# Substitutions in a nanobody against an ABC transporter substrate-binding protein

The target is an ABC transporter substrate-binding protein from an Alphaproteobacteria bacterium.

Target sequence: MIQRLLLLSAFALFFSLIEGTPRSLAATNDPASIVSDLGSRAIAAMPNGDTAAANQKRFRELFRQYFDVEACARFALGTYWRTATAVQRQEFVELYEDYVIVGYSTALRALGGASFEVLGSQSDGEAVTVSSRVQINGGAAIRVNWRLNPTNHGYKVTDVLVNGISTASTQHSELVSVIQRHNGHVPSLLVAMREKNASNGILR

Starting nanobody: EVQLVESGGGLVQAGGSLRLFCAASGFTSNTLLMAWLRQAPGKRREWVALIILFGIIVYADSVKDRFTISRDNAKNTVSLQMNSLKPEDTAIYFCARADNPYTLLWGQGTQVTVSS

In silico complex, binder last:
């Protein structure tokens, strides 16, 4: 899908090769630099002939490094987070990671080349929104906005908005609908996610 | 093996409408991505509309506000409503689908011809 970070890979890597020396991006806690760094590293993690297991491991590491994964997972369950046990929450976070990784990998395969450009950032209370643009070859420019919140480990991504549509809200709606179809039973969602991940070839 | 079959193509006058359908046979897995692409004579295949795992829809600039992609999960179909058709929309239209992150399935395509 166009809103996946993999769309960044072909063109931002191109730009990095021109420099010849690394930029000092890792020296700051600046949200715009964090998003730019994520884009560069997502390109380096793109499929290149490595095994499926190696690629999934790299994407999982990037997701854990740049995203507040527990906050994203908690938002995705909404009110059902509180009814889940600690063991269920722990398993859900792992299944949620797999769910996100599958979505990214699938979208990246479909689209071909793209370029990525950070446009700026704006504070909203303690949160920061980083604005960016993805230009796909032969298609429309797509606005991707990144919401970052401060944590004890620096700023982390908590939402990605594609043309104004929150991926966090979309994920929440999809996952909660499964729970609601099963009379509010959170374990039924976990079963469904295990089955979906198995059919998608997720490797740990 | 899953097969994709497109239908609904044909000849139509400029300004007219067509609705394309894409049906899949033999499956039980969830679809992660659905798409419509097209290839005009002498040109490269280009994407037209996408639906991804989270229900997010994206259109190419050339068809935005004229084309609508939708899916019917009960019938396991995806459709493309094409309104206000122009001669430059003339192409073979392909349905594409991914049920896993490694394989993209294609249909054989359906011809759409828009006469002036």
């Amino acid at each position: 899908m166009i809103q996946r970070l993999l769309l960044l890979s072909a063109f931002a890597l191109f730009f990095s090769l021109i420099e010849g020396t690394p930029r000092s991006l890792a020296a700051t806690n600046d949200p715009a630099s964090i998003v730019s760094d994520l884009g560069s590293r997502a390109i380096a993690a793109m499929p290149n002939g490595d095994t499926a297991a190696a690629n999934q491991k790299r994407f999982r590491e990037l997701f854990r490094q740049y995203f507040d994964v527990e906050a994203c997972a908690r938002f995705a369950l909404g009110t059902y987070w509180r009814t889940a046990t600690a063991v269920q929450r722990q398993e859900f976070v792992e299944l949620y990671e797999d769910y996100v990784i599958v979505g990214y990998s699938t979208a990246l395969r479909a689209l071909g080349g793209a370029s990525f450009e950070v446009l700026g950032s704006q504070s909203d209370g303690e949160a920061v929104t980083v604005s960016s643009r993805v230009q796909i070859n032969g298609g429309a420019a797509i606005r991707v906005n990144w919401r970052l919140n401060p944590t004890n480990h620096g700023y982390k991504v908590t939402d990605v908005l594609v043309n104004g549509i929150s991926t966090a809200s979309t994920q929440h709606s999809e996952l909660v609908s499964v729970i609601q179809r099963h009379n509010g039973h959170v374990p039924s969602l976990l079963v469904a996610m295990r089955e979906k991940n198995a059919s998608n070839g997720i490797l740990r | 093996e899953v097969q994709l079959v497109e239908s609904g193509g044909g000849l139509v006058q400029a300004g007219g409408s067509l609705r394309l359908f894409c049906a899949a046979s033999g499956f039980t897995s969830n679809t992660l991505l659905m798409a419509w692409l097209r290839q005009a004579p002498g040109k490269r295949r280009e994407w037209v509309a996408l639906i991804i795992l989270f229900g997010i829809i994206v259109y190419a600039d050339s068809v935005k506000d004229r084309f609508t992609i939708s899916r019917d999960n009960a019938k396991n179909t995806v459709s493309l409503q094409m309104n206000s058709l122009k001669p430059e929309d003339t192409a073979i239209y392909f349905c594409a689908r991914a049920d896993n992150p490694y394989t993209l399935l294609w249909g054989q395509g359906t011809q759409v011809t828009v006469s002036s």

All structures and binding changes here are computational predictions, not experimental observations.

## Trial 1: Ile56Asn, Ala98His

The binder takes asparagine in place of Ile56, which grazes target Thr167 and Thr170, and histidine in place of Ala98, which grazes target Thr106. The substitutions are predicted to reduce affinity, so the starting design remains the template, the best design so far. No reliable pose emerges to explain why.

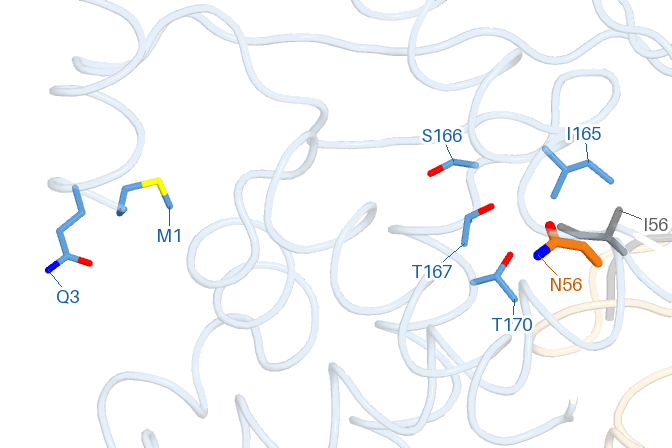
Ile56Asn near target Thr167 and Thr170, with the old side chain gray, the new one orange and target residues blue. The close-ups each come from a single predicted structure, whose polar contacts are dashed; the text goes by what most predictions agree on, which may be fewer bonds.

## Trial 2: Ser29Trp, Leu32His, Asp99Glu

Tryptophan goes in place of Ser29, histidine in place of Leu32 and glutamate in place of Asp99. Ser29 lacks a stable contact, Leu32 rests on target Val102 and Thr106, and Asp99 brushes target Asn200. Against the template, computed binding is far better, and this variant replaces it.

In a shifted pose, Trp29 nestles among target Tyr99, Leu175, Val178, Ala192, Met193 and Lys196. His32 adds target Tyr99 and Gly103 to leucine's contacts, and Glu99 forms a salt bridge with target Lys196. Burying a large ring and extending the acid's reach plausibly both help, though no substitution is tested alone.

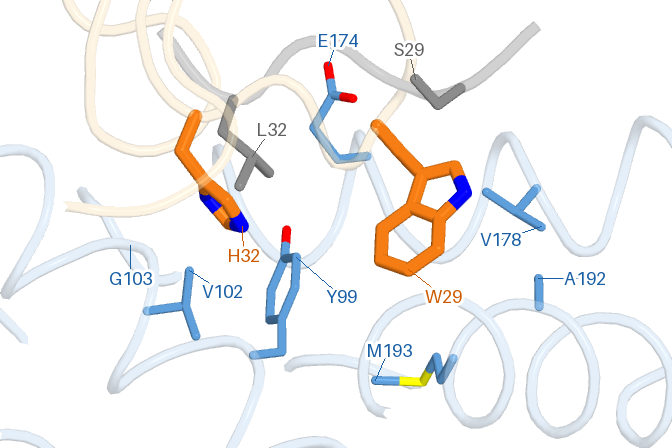
Ser29Trp and Leu32His near target Tyr99, Val102 and Met193, with the old binder overlaid on the new pose.

## Trial 3: Asn30Gly, Phe54Ile

Glycine goes in place of Asn30, which touches target Lys196, and isoleucine in place of Phe54, which meets target Tyr99, Thr170 and Gln171. If both are made, binding is expected to be better, and they join the template.

The Gly30 backbone hydrogen-bonds to target Glu174, which loses its salt bridge with binder Arg71. Ile54 keeps only target Thr170, while Trp29 gains a backbone hydrogen bond to target Lys196. Smaller residues may let the loops settle better.

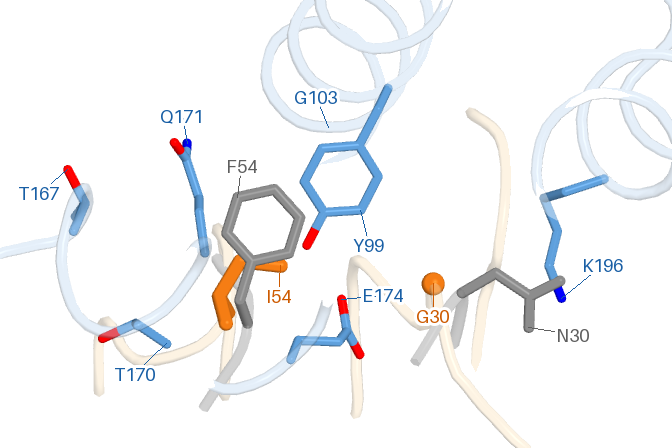
Phe54Ile and Asn30Gly near target Thr170, Glu174 and Lys196.

## Trial 4: Trp29Ser, Glu99Asp, Tyr102Phe

The binder takes serine in place of Trp29, aspartate in place of Glu99 and phenylalanine in place of Tyr102. The old residues meet the target's pocket around Met193, its Lys196 and its Ala52, respectively. By prediction, this leaves the nanobody binding far less tightly, and the template stays. No dependable pose results, but emptying the pocket and shortening the acid are likely costs.

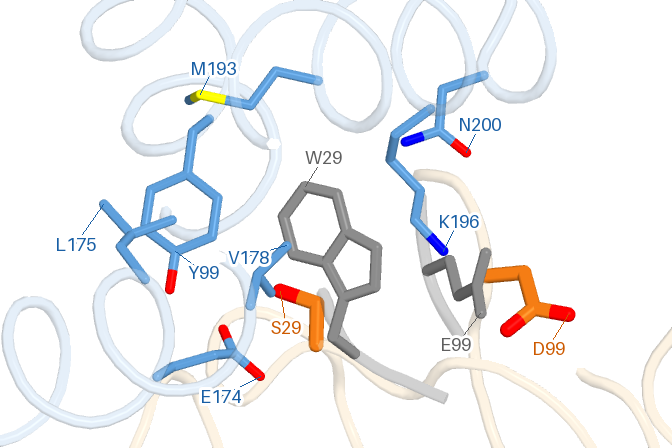
Trp29Ser and Glu99Asp, overlaid on the template's pose, near target Met193 and Lys196.

## Trial 5: Ile52Val, Leu53Tyr

Valine goes in place of Ile52, which touches target Ala107 and Leu111, and tyrosine in place of Leu53, which lies against target Gly103, Tyr104 and Ala107. The pair greatly reduces predicted affinity and is dropped. Val52 retains only target Ala107, and Tyr53 only target Gly103. Tyrosine may be too bulky to lie snugly against this helix.

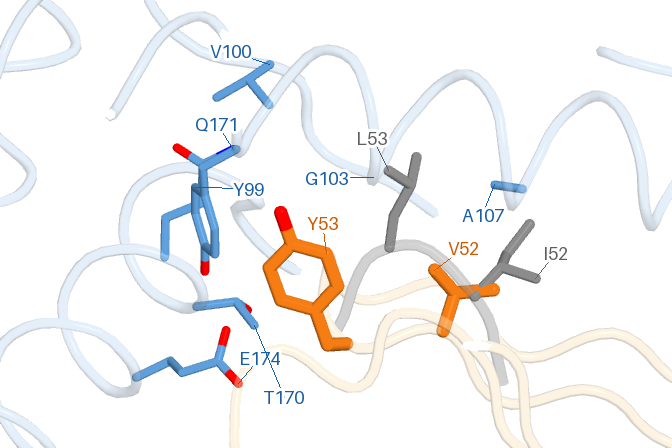
Leu53Tyr and Ile52Val near target Gly103 and Ala107, with the old binder overlaid on the new pose.

## Trial 6: Met34Glu, Tyr102Phe

Glutamate goes in place of Met34, which has no lasting target contact, and phenylalanine in place of Tyr102, which touches target Ala52. Modelled binding is far worse than the template's, so neither is kept.

Phe102 adds target Arg109, but the pose moves and Trp29 loses target Glu174, Val178 and its backbone hydrogen bond. That loosening may explain the drop, though its trigger is unclear.

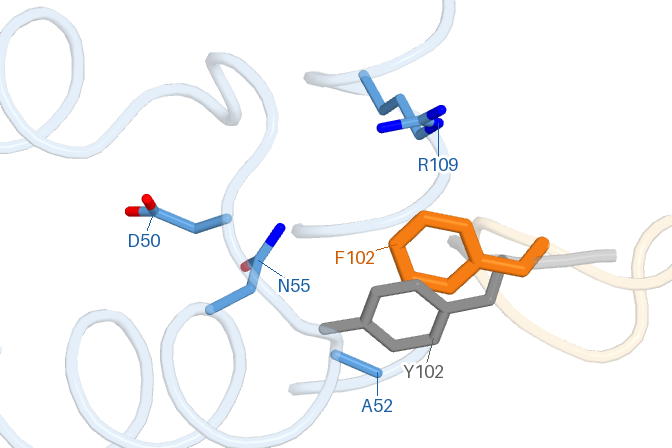
Tyr102Phe near target Ala52 and Arg109.

## Trial 7: Gly30Lys, Leu33Met, Pro101Asn

This trial puts lysine in place of Gly30, methionine in place of Leu33 and asparagine in place of Pro101. Gly30 bonds to target Glu174, Leu33 touches target Ala110, and Pro101 meets target Ser105 and Arg109. With these made, binding is expected to be far poorer, and the template stands. The pose is uncertain; replacing glycine and proline may disturb loop shape.

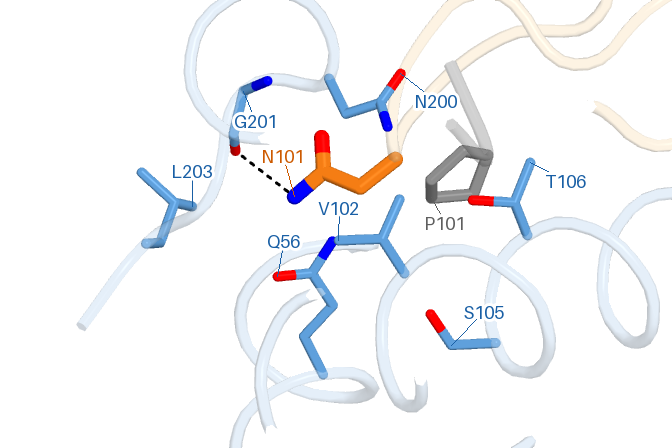
Pro101Asn near target Ser105, Thr106 and Asn200.

## Trial 8: Trp29Glu, Glu99Ile

Glutamate goes in place of the pocket-filling Trp29, and isoleucine in place of Glu99, partner of target Lys196 and Asn200. The pair leaves the binder with a much weaker predicted grip and is discarded. No trustworthy pose emerges, but a charge should suit the largely hydrophobic pocket poorly, and isoleucine cannot form a salt bridge.

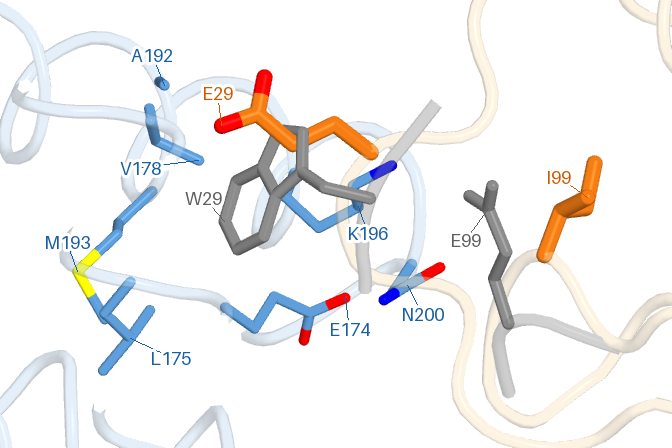
Trp29Glu and Glu99Ile, overlaid on the template's pose, near target Val178 and Lys196.

## Trial 9: Trp29His, Glu99Leu, Pro101Leu

The binder takes histidine in place of Trp29, leucine in place of Glu99 and leucine in place of Pro101, which meet the target's pocket, Lys196 and Arg109, respectively. The substitutions sharply reduce computed affinity and are not kept. The pose is unresolved; a smaller, more polar ring and the missing charge may both contribute.

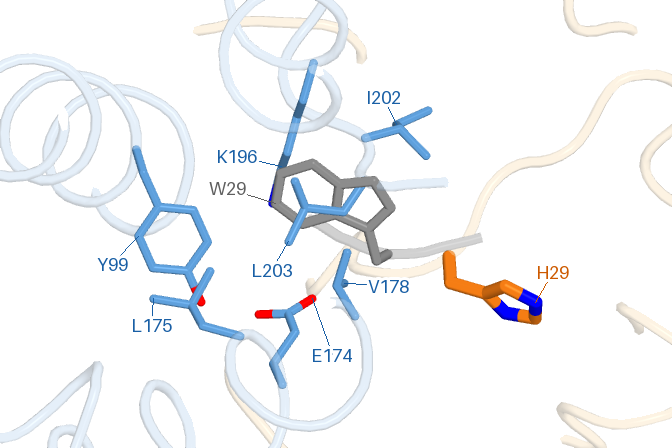
Trp29His near target Tyr99, Leu175 and Val178.

## Trial 10: Trp29Phe, Ile56Val

Phenylalanine goes in place of Trp29 in the pocket, and valine in place of Ile56, which touches target Val162. Beside the template, which stays, predicted binding is far worse. No convincing pose is found. An aromatic ring alone may not satisfy the pocket, although valine could share the blame.

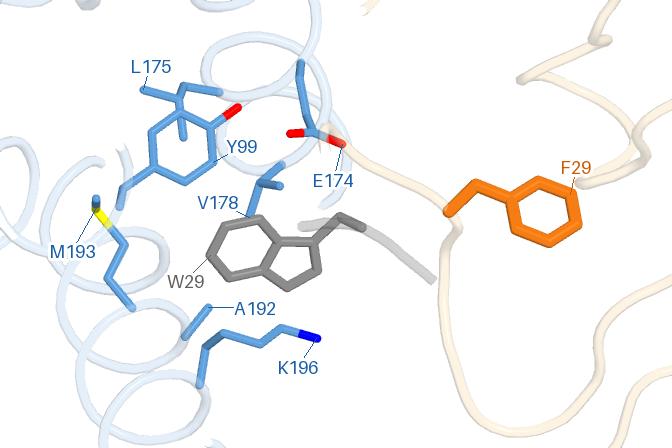
Trp29Phe, overlaid on the template's pose, near target Tyr99 and Met193.

## Trial 11: Phe27Asp, Ile52Val

Aspartate goes in place of Phe27, which leans on target Arg181, and valine in place of Ile52, which touches target Ala107 and Leu111. If both are made, binding is expected to be comparable, and the template is retained.

Asp27 only skims target Arg181, and Val52 loses target Leu111. Both contacts seem dispensable, pointing to Tyr53 as the likelier problem in trial 5.

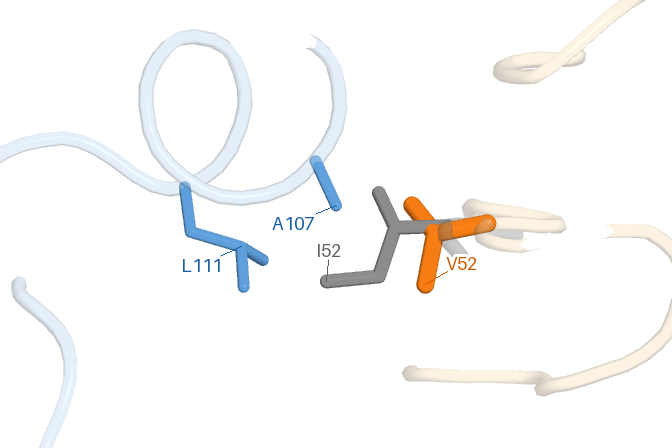
Ile52Val near target Ala107 and Leu111.

## Trial 12: Met34Glu, Ile57Pro

Glutamate goes in place of Met34, still without a stable contact, and proline in place of Ile57, which grazes target Asn163. The pair is predicted to leave the nanobody binding more tightly and enters the template.

Glu34 makes no firm contact, Pro57 brushes target Asn163 and Ile165, and Leu53 gains target Thr167. These contacts explain little; proline may stiffen CDR2 favorably. Glu34 also appears in trial 6, so its companion substitution seems to matter.

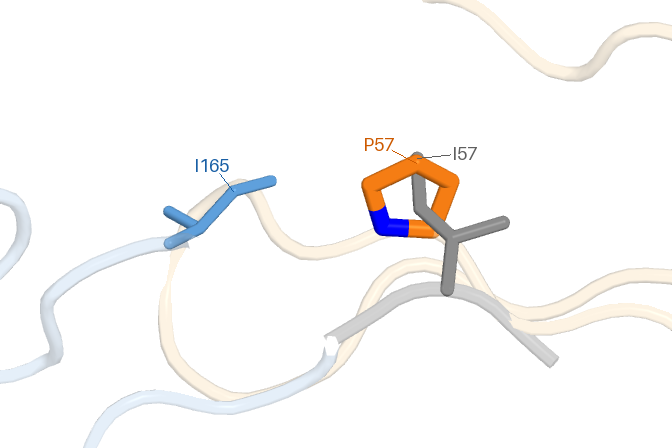
Ile57Pro near target Ile165.

## Trial 13: Ile54Val, Tyr102Gly

Valine goes in place of Ile54, now against target Glu174, and glycine in place of Tyr102, against target Ala52. The substitutions reduce modelled affinity and are dropped.

Val54 keeps its contact, but Gly102 has none, and despite gains elsewhere, binder Glu99 and Asn100 lose their bonds to the target's Lys196–Asn200 stretch. Tyrosine may help hold CDR3 in position.

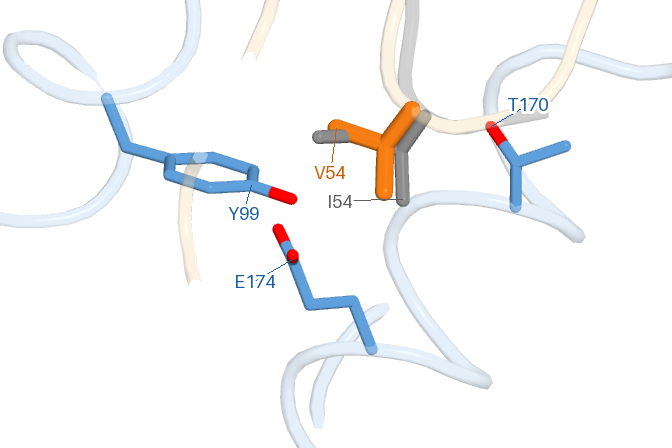
Ile54Val near target Thr170 and Glu174.

## Trial 14: Leu50Val, Ile52Trp, Leu53His

This trial puts valine in place of Leu50, tryptophan in place of Ile52 and histidine in place of Leu53. Leu50 grazes target Ala110 and Leu111, while the other two sit around target Ala107. Computed binding is far worse than the template's, and none is kept.

Trp52 reaches target Tyr104 and Thr167, but the pose shifts, His53 makes only glancing contacts, and binder His32 loses target Tyr99, Val102 and Gly103. The added bulk may pry the binder off this helix.

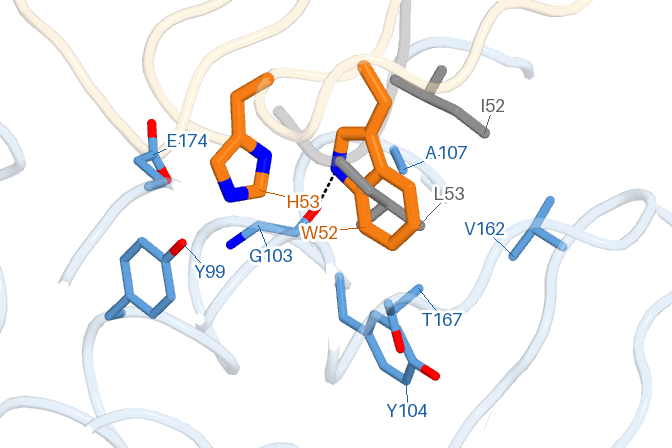
Leu53His and Ile52Trp near target Tyr104 and Ala107, with the old binder overlaid on the new pose.

## Trial 15: Leu33Thr, Tyr59Phe

Threonine goes in place of Leu33, which covers target Ala110, and phenylalanine in place of Tyr59, which brushes target Ala140. With both made, binding is expected to be poorer, and the template holds.

Phe59 gains a backbone hydrogen bond with target Ala140, but Thr33 scarcely reaches the helix and Glu99 loses its bond to target Asn200. Those losses may outweigh the gains.

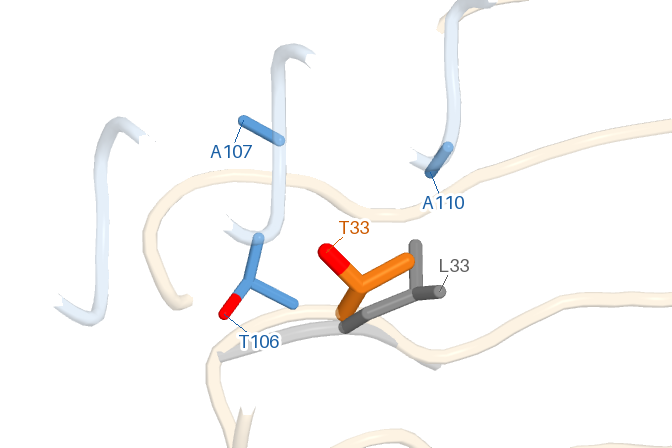
Leu33Thr near target Thr106, Ala107 and Ala110.

## What this target wants from a binder

The best design combines trials 2, 3 and 12 and is predicted to bind far better than the start, with a confidently modelled interface.

Final sequence: EVQLVESGGGLVQAGGSLRLFCAASGFTWGTHLEAWLRQAPGKRREWVALIILIGIPVYADSVKDRFTISRDNAKNTVSLQMNSLKPEDTAIYFCARAENPYTLLWGQGTQVTVSS

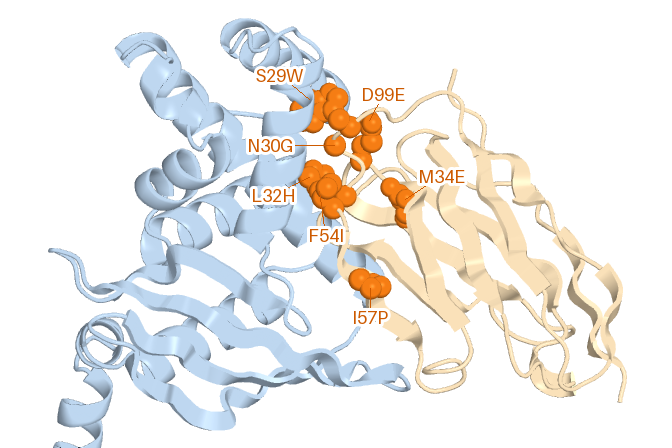
The final complex, with the target pale blue, the binder pale orange and changed side chains as orange spheres.

The predictions favor tryptophan at binder position 29, filling the pocket of target Tyr99, Val178, Ala192 and Met193, and glutamate at binder position 99, pairing with target Lys196. Along the target helix from Tyr99 to Ala110, they favor His32, Pro101 and aliphatic side chains at 33, 52 and 53. Binder Gly30, Ile54, Pro57 and Tyr102 may support suitable loop shapes.

They disfavor shrinking Trp29, removing the Glu99 charge, placing rings at 52 and 53, and stripping the Tyr102 side chain. Because every trial combines substitutions, each single-position preference remains an inference.